Scientist: The target is tetratricopeptide repeat protein 38 from Clupeocephala, possibly just one domain, and the binder is a nanobody.

The target sequence: MIASSFRDCQAWKDEALPLSTSSNEASKLYDAILTQYVKWRNDETLGGIEGCISAIQTADPNFVMGHVISTGLELVATTSSPRLDERLASAVRRTVELASSQDISPREKLHVRAVELFSHGNCWFIFHALC

The starting nanobody: QVQLQESGGGLVQPGGSLRLSCAASGLISSILQAGWFRQAPGKEREFVAMIASGGYITDYADSVKGRFTISRDNGKNTVYLQMDSLKPEDTAVYYCAAQSLVRLRSGGIKLQPSWGQGTQVTVSS

The two are predicted to dock like this:
């Protein structure tokens, strides 16, 4: 269960920052991840950022930004040898495939490109641009 | 596993300067970014500044841009906040914070924040 104070799909659209999901729960979970990240405080009732990432996959397994965050954090965690992990390579491919099969916003396309570039050993600061 | 200790707070007149320090110890190699937050009485803790572990990426709250500068030493275990042109509105407890990346046994990834105890900055005539 996710608190009503987080932004649902319509709240994101009202700010001209639409998310490519029809799931209000996925939209609120995405907002909860950003809130915890920006405040540098985990919300343990939500299972922290990692719990929210898992919950997004249940709420909308096709939500591109859910995959962008999950894969991006994994890339940061394995920056020394990202090409050696076949699971990570598959996650990057899945993220790109989902983005290619959906009509996503220009902002979302940029985040997907950042994940793809990061997976090829590019600069970590691209991931921080999400904030 | 990361411990943070602030120093350098105090009382200063408007227009004055202070330099805060934050010394990190413990598993400092896990730190992705470090920074400063502040909390005035009766208000929520707010972001002030951050510096990424590489030292090249910084960010600031709009209210302090051009007046505050975050930096770190070559050893990468001390972070500084140079506060210039101080205003009464800057009065707050300043907290050093770090974000560490931790891999869980489950294989998942956790961002683990650490916080110092805070140092008081008072800007008053």
């Amino acid at each position: 269960m996710i608190a009503s104070s987080f932004r649902d799909c319509q709240a994101w659209k009202d700010e001209a920052l639409p998310l490519s999901t029809s799931s209000n729960e996925a939209s609120k979970l995405y907002d909860a991840i950003l809130t915890q990240y920006v405040k540098w405080r985990n919300d343990e009732t939500l299972g922290g950022i990692e719990g929210c990432i898992s919950a997004i996959q249940t709420a909308d397994p096709n939500f591109v930004m859910g995959h962008v965050i999950s894969t991006g954090l994994e890339l940061v965690a394995t920056t020394s040898s990202p090409r050696l992990d076949e699971r990570l390579a598959s996650a990057v491919r899945r993220t790109v495939e989902l983005a290619s099969s959906q009509d996503i916003s220009p902002r979302e396309k940029l985040h997907v490109r950042a994940v793809e570039l990061f997976s090829h050993g590019n600069c970590w600061f691209i991931f921080h641009a999400l904030c | 596993q990361v411990q943070l200790q602030e120093s350098g707070g105090g009382l200063v007149q408007p227009g004055g300067s202070l330099r805060l320090s934050c010394a990190a110890s413990g598993l400092i190699s896990s730190i992705l970014q470090a920074g400063w937050f502040r909390q005035a009485p009766g208000k929520e803790r707010e972001f002030v500044a951050m510096i990424a572990s590489g030292g090249y990426i910084t960010d600031y709250a709009d209210s302090v841009k051009g007046r505050f500068t975050i930096s770190r030493d070559n050893g990468k275990n001390t972070v500084y906040l140079q506060m210039d042109s101080l205003k009464p509105e800057d009065t707050a407890v300043y907290y050093c914070a770090a974000q560490s990346l931790v891999r869980l046994r489950s294989g998942g990834i956790k961002l683990q924040p650490s916080w110092g105890q805070g140092t008081q900055v008072t800007v008053s005539s």

Where is the site?

Colleague: It spans helical target residues, including Tyr37, Glu44, Ile49, Glu50 and Leu73, and a loop bearing Trp40, Arg41 and Asn42. Numbering is sequential along each chain, not by an antibody scheme. Structures and outcomes here are all computed, so experiments could disagree.

Scientist: Would you expect isoleucine 109 to histidine, in the binder's CDR3, to destabilise the complex?

Colleague: No, predicted stability stays about the same. Ile109 lies against the target's Leu73, Glu74 and Ala77, while histidine keeps only Ala77. The binder's Arg103 also loses its salt bridge to Glu74, but its Leu101 reaches Leu73, perhaps compensating.

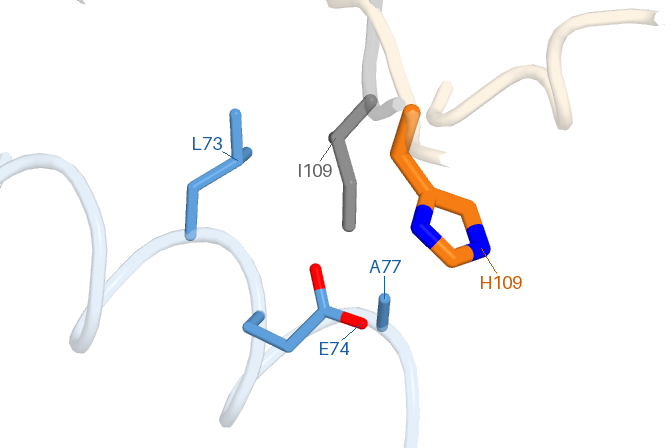
Isoleucine 109 to histidine, with the old side chain gray, the new one orange, and target Leu73, Glu74 and Ala77 blue. Here and below, any dashes link polar atoms that lie close in one sampled model; the text counts only contacts that most of the models share.

Scientist: Would alanine 97 to tyrosine, in CDR3, bind better or worse than the parent sequence?

Colleague: Worse, by prediction. Alanine sits against the target's Trp40, where a ring may not fit, but the mutant has no reliable pose to confirm that.

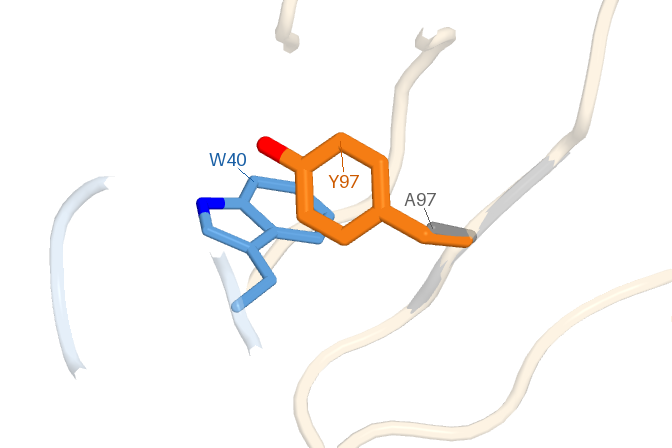
Alanine 97 to tyrosine, laid onto the parent's pose beside target Trp40.

Scientist: Should glutamine 33 to tryptophan with alanine 34 to valine, in CDR1, go into affinity maturation?

Colleague: They are optional; modelled binding seems unaffected. Tryptophan keeps glutamine's contact with target Trp40 and adds Tyr37 and Trp124, without evident benefit. Position 34 only grazes Trp40 either way.

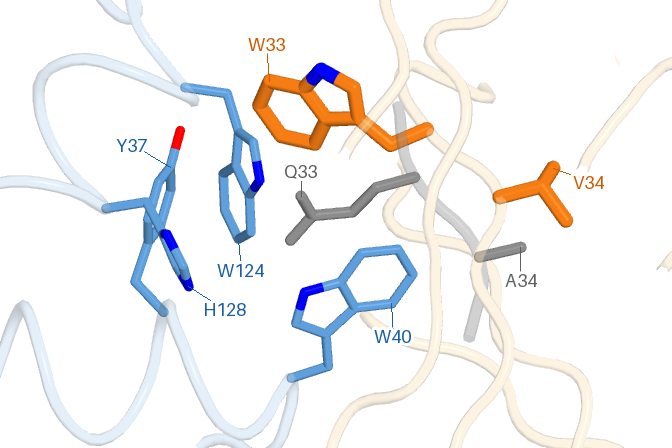
Glutamine 33 to tryptophan and alanine 34 to valine, with target Tyr37, Trp40 and Trp124.

Scientist: Does glutamine 33 to lysine make the binder stick better?

Colleague: No, predicted binding stays roughly level. Lysine remains against target Trp40 and hydrogen-bonds to Tyr37. Possibly offsetting that, the binder's Gln99 loses Trp40 and its Leu111 loses Tyr37.

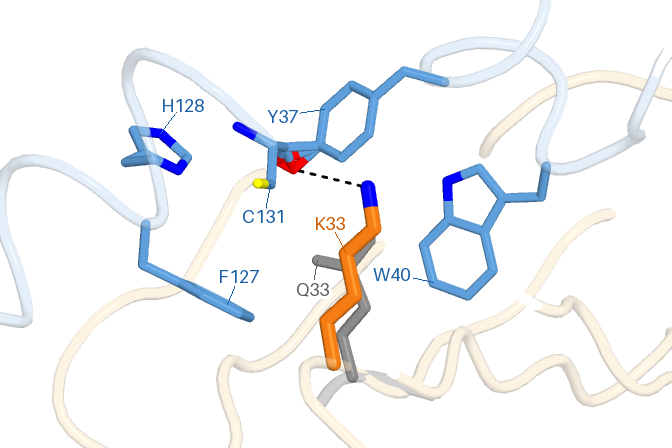
Glutamine 33 to lysine, with target Tyr37 and Trp40.

Scientist: Would lysine 110 to arginine, in CDR3, destabilise the complex?

Colleague: No, it is predicted to stabilise it, and this mutant becomes the parent sequence. Lysine simply rests against target Glu50. Arginine also touches Asn42 and forms salt bridges with Glu44 and Glu50, probably because its broad guanidinium group can span both carboxylates.

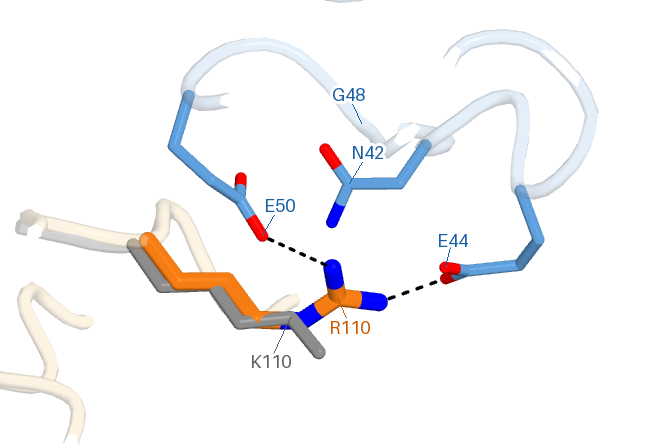
Lysine 110 to arginine, with target Asn42, Glu44 and Glu50.

Scientist: Would arginine 103 to threonine, in CDR3, bind better or worse?

Colleague: Neither; the prediction is about the same. Threonine gives up the salt bridge to target Glu74 and merely brushes Ala77, while the binder's Leu111 gains target Gln36. That bridge appears dispensable.

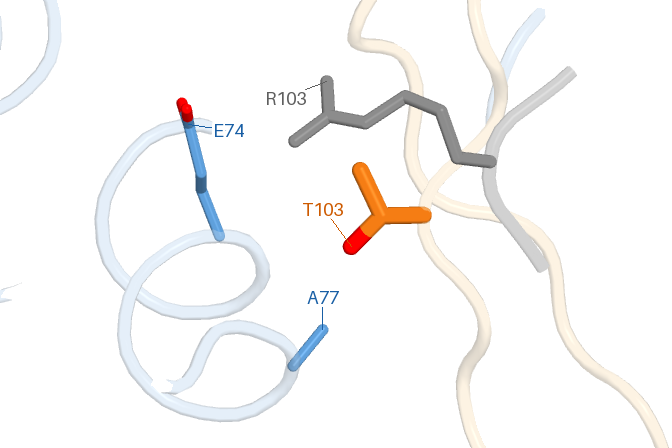
Arginine 103 to threonine, with target Glu74 and Ala77.

Scientist: Does leucine 101 to tryptophan, in CDR3, belong in affinity maturation?

Colleague: It is optional, with computed binding little changed, so leucine stays. The larger ring keeps target Ala77 but loses Val76, while the binder's Leu111 picks up target Leu73.

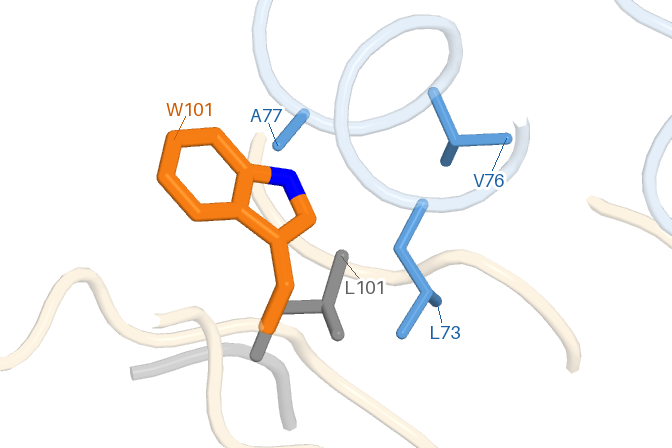
Leucine 101 to tryptophan, with target Leu73, Val76 and Ala77.

Scientist: Do glycine 108 to arginine and leucine 111 to isoleucine, in CDR3, tighten binding?

Colleague: Yes, predicted binding improves, and both are carried forward. Where glycine has no steady contact, arginine meets target Glu50 and hydrogen-bonds to Ser54. Isoleucine keeps leucine's contacts with target Tyr37 and Ile49 and its backbone hydrogen bond to Asn42, adding the hydrophobic Leu73 and Phe127. Either edit could be responsible.

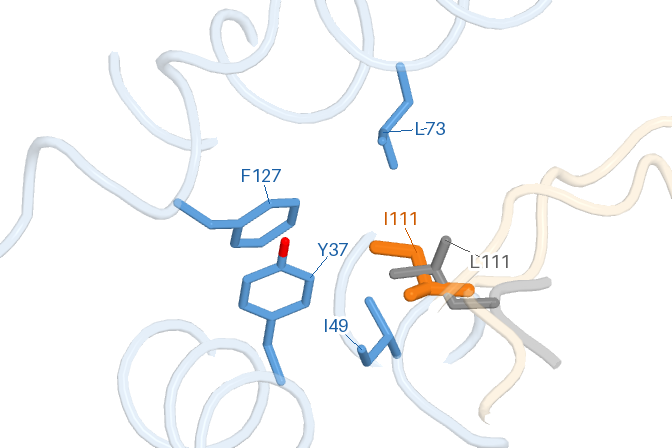
Leucine 111 to isoleucine, with target Tyr37, Ile49, Leu73 and Phe127.

Scientist: Would you expect glutamine 33 to alanine, with proline 113 to lysine in CDR3, to destabilise the complex?

Colleague: Yes, severely, according to the prediction. In the parent sequence both residues touch target Trp40, and glutamine also meets His128 and hydrogen-bonds to Tyr37. Lysine might be repelled by target Arg41, but the mutant cannot be placed reliably, and neither edit is isolated.

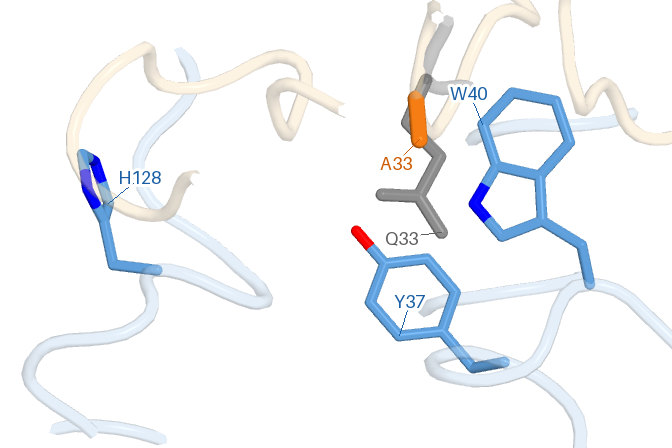
Glutamine 33 to alanine, with target Tyr37, Trp40 and His128.

Scientist: Would isoleucine 109 to alanine with isoleucine 111 to tyrosine bind better or worse?

Colleague: Worse, in the model. Alanine keeps target Leu73 but loses Glu74 and Ala77. Tyrosine retains the backbone bond to target Asn42 but loses Leu73 and Phe127, and the pose shifts. Together they seem to spoil the hydrophobic fit.

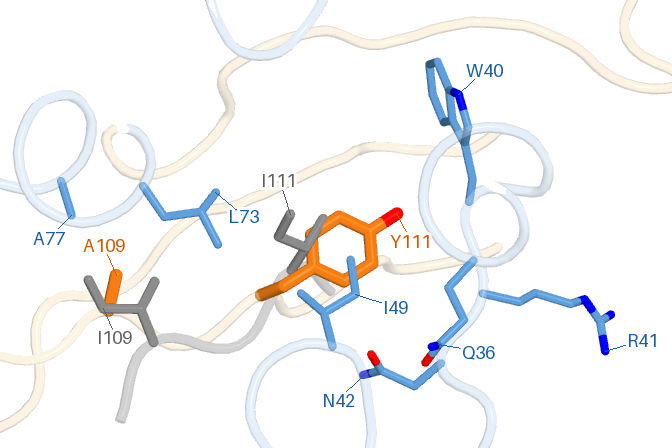
Isoleucine 109 to alanine and isoleucine 111 to tyrosine, with target Asn42, Ile49, Leu73 and Ala77.

Scientist: Should alanine 52 to lysine, in CDR2, go into affinity maturation?

Colleague: Yes; it seems to boost predicted binding, and joins the parent sequence. Lysine keeps alanine's contact with target His128 and is long enough to hydrogen-bond to Tyr37. The binder's Trp115 also gains a hydrogen bond to the backbone of target Trp40, which may contribute.

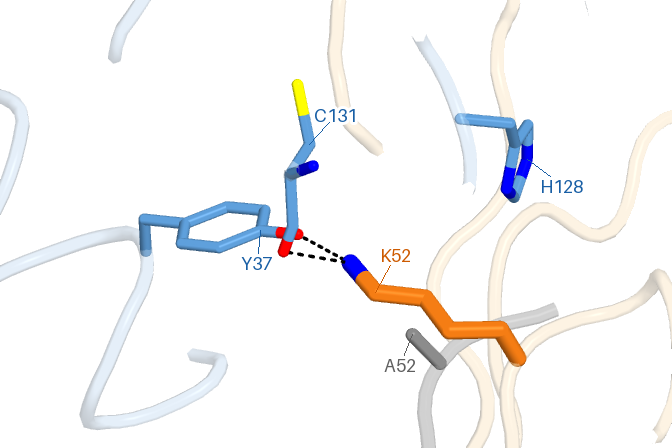
Alanine 52 to lysine, with target Tyr37 and His128.

Scientist: Does leucine 104 to tyrosine, in CDR3, make the binder stick better?

Colleague: No, computed binding worsens. Leucine leans on target Glu50, whereas tyrosine finds no steady partner, and the binder's Arg108 loses its hydrogen bond to target Ser54. The rigid ring may fit poorly here.

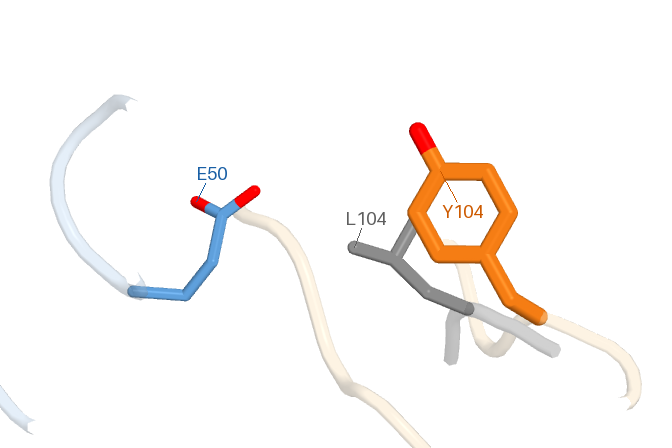
Leucine 104 to tyrosine, with target Glu50.

Scientist: Would leucine 32 to lysine, in CDR1, with proline 113 to phenylalanine destabilise the complex?

Colleague: No, the modelled complex is stabilised, and both edits are kept. Position 32 only skims target Val76 either way. Proline touches just Trp40 on the target, while phenylalanine also covers Arg41, Asn42 and Ile49. That suggests a useful role for the ring, though this mutant cannot separate the edits.

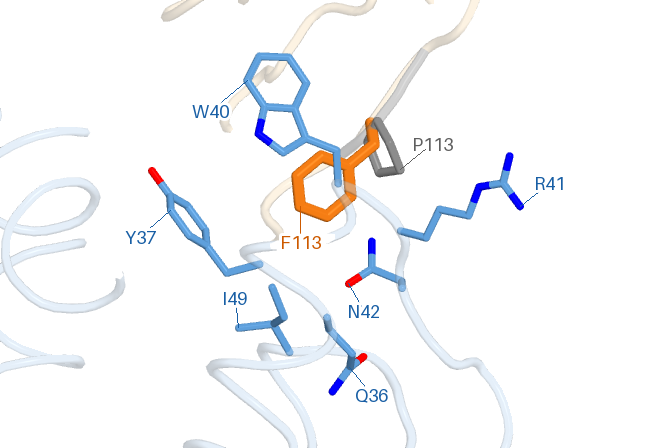
Proline 113 to phenylalanine, with target Trp40, Arg41, Asn42 and Ile49.

Scientist: Would arginine 103 to glutamate with isoleucine 109 to valine bind better or worse?

Colleague: Worse than the parent sequence, by prediction. Both positions lose target Glu74, though valine retains Leu73 and Ala77. Since threonine at 103 loses the salt bridge harmlessly, charge repulsion from Glu74 or the shorter valine is a likelier cause.

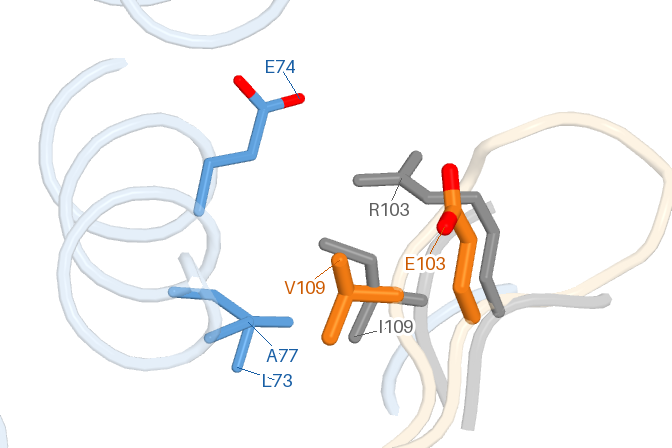
Arginine 103 to glutamate and isoleucine 109 to valine, with target Leu73, Glu74 and Ala77.

Scientist: Should arginine 108 to lysine go into affinity maturation?

Colleague: It is optional; predicted binding seems unaffected, so arginine stays. Lysine preserves the positive charge and the contact with target Glu50, and hydrogen-bonds to Ser54, so either seems to serve.

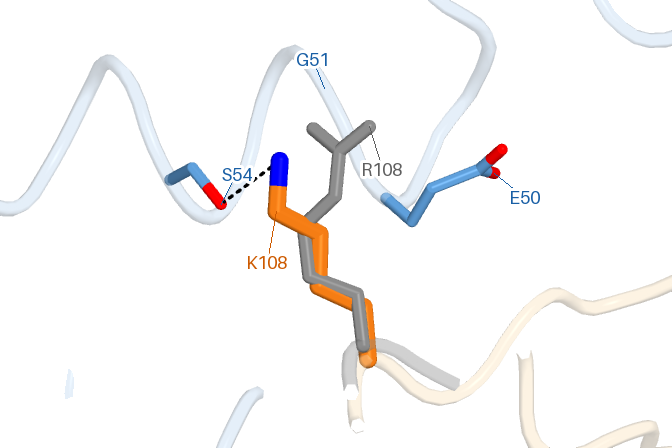
Arginine 108 to lysine, with target Glu50 and Ser54.

Scientist: Do glutamine 33 to aspartate and phenylalanine 113 to leucine improve binding?

Colleague: No, predicted binding is far worse. Aspartate hydrogen-bonds to target Tyr37 and meets Trp40, both of which glutamine now only grazes. Leucine, however, loses target Arg41, Asn42 and Ile49, the pose shifts, and the binder's Trp115 loses its hydrogen bond. The missing ring may matter, but aspartate could share the blame.

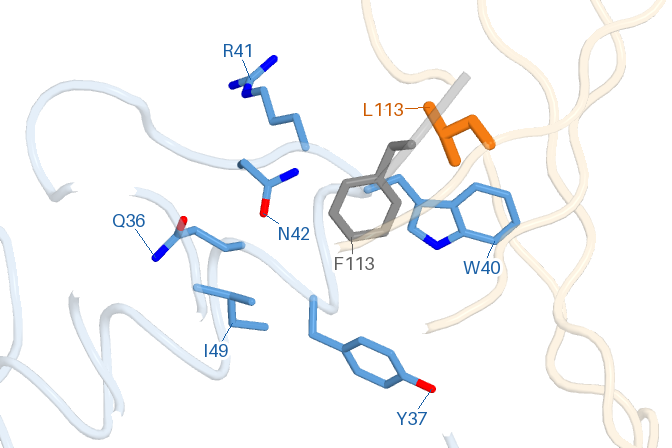
Phenylalanine 113 to leucine, with target Trp40, Arg41, Asn42 and Ile49.

Scientist: Would you expect phenylalanine 113 to aspartate alone to destabilise the complex?

Colleague: Yes, the predicted loss is large. Aspartate scarcely reaches target Trp40 and Arg41, despite the latter's opposite charge. The binder's Ile111 loses target Tyr37 and Leu73, and binder Trp115 loses its hydrogen bond. Phenylalanine apparently supplies nonpolar surface and steadies its neighbours.

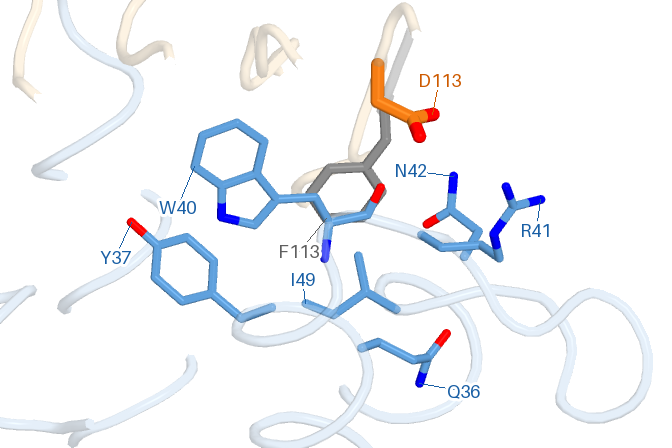
Phenylalanine 113 to aspartate, with target Trp40, Arg41, Asn42 and Ile49.

Scientist: Which design is best overall?

Colleague: The one carrying Lys32, Lys52, Arg108, Arg110, Ile111 and Phe113. It is predicted to bind far better than the start, with a confidently modelled interface.

Its sequence: QVQLQESGGGLVQPGGSLRLSCAASGLISSIKQAGWFRQAPGKEREFVAMIKSGGYITDYADSVKGRFTISRDNGKNTVYLQMDSLKPEDTAVYYCAAQSLVRLRSGRIRIQFSWGQGTQVTVSS

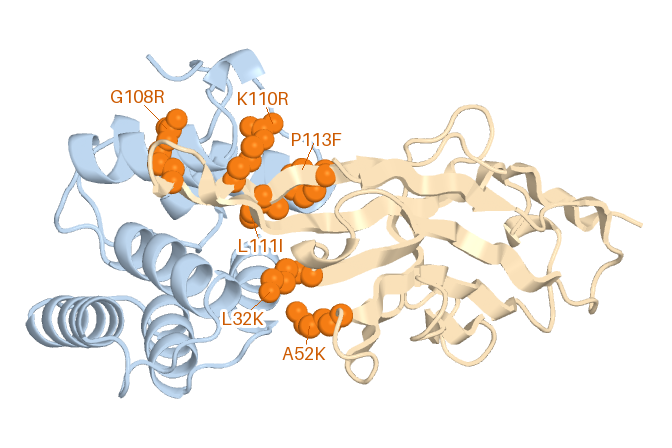
The final complex, with the target pale blue, the binder pale orange and the changed side chains as orange spheres.

Scientist: What does this target want from a binder?

Colleague: The predictions favor an interface carried mainly by CDR3, with the binder's Ala97, Gln99 and aromatic Phe113 joining framework Phe37 and Trp115 around target Trp40. They favor branched hydrophobic residues at binder positions 109 and 111 against target Leu73, and arginine at 110 between target Glu44 and Glu50, accompanied by leucine at 104 and either arginine or lysine at 108. Lysine at 52 also helps, although its hydrogen bond is not among the final design's steady contacts.

They disfavor tyrosine at 97 or 104 and especially aspartate at 113. Paired edits that put lysine or leucine at 113, or shrink 109, also fare poorly, while extra bulk at 33 or 101 brings no predicted gain.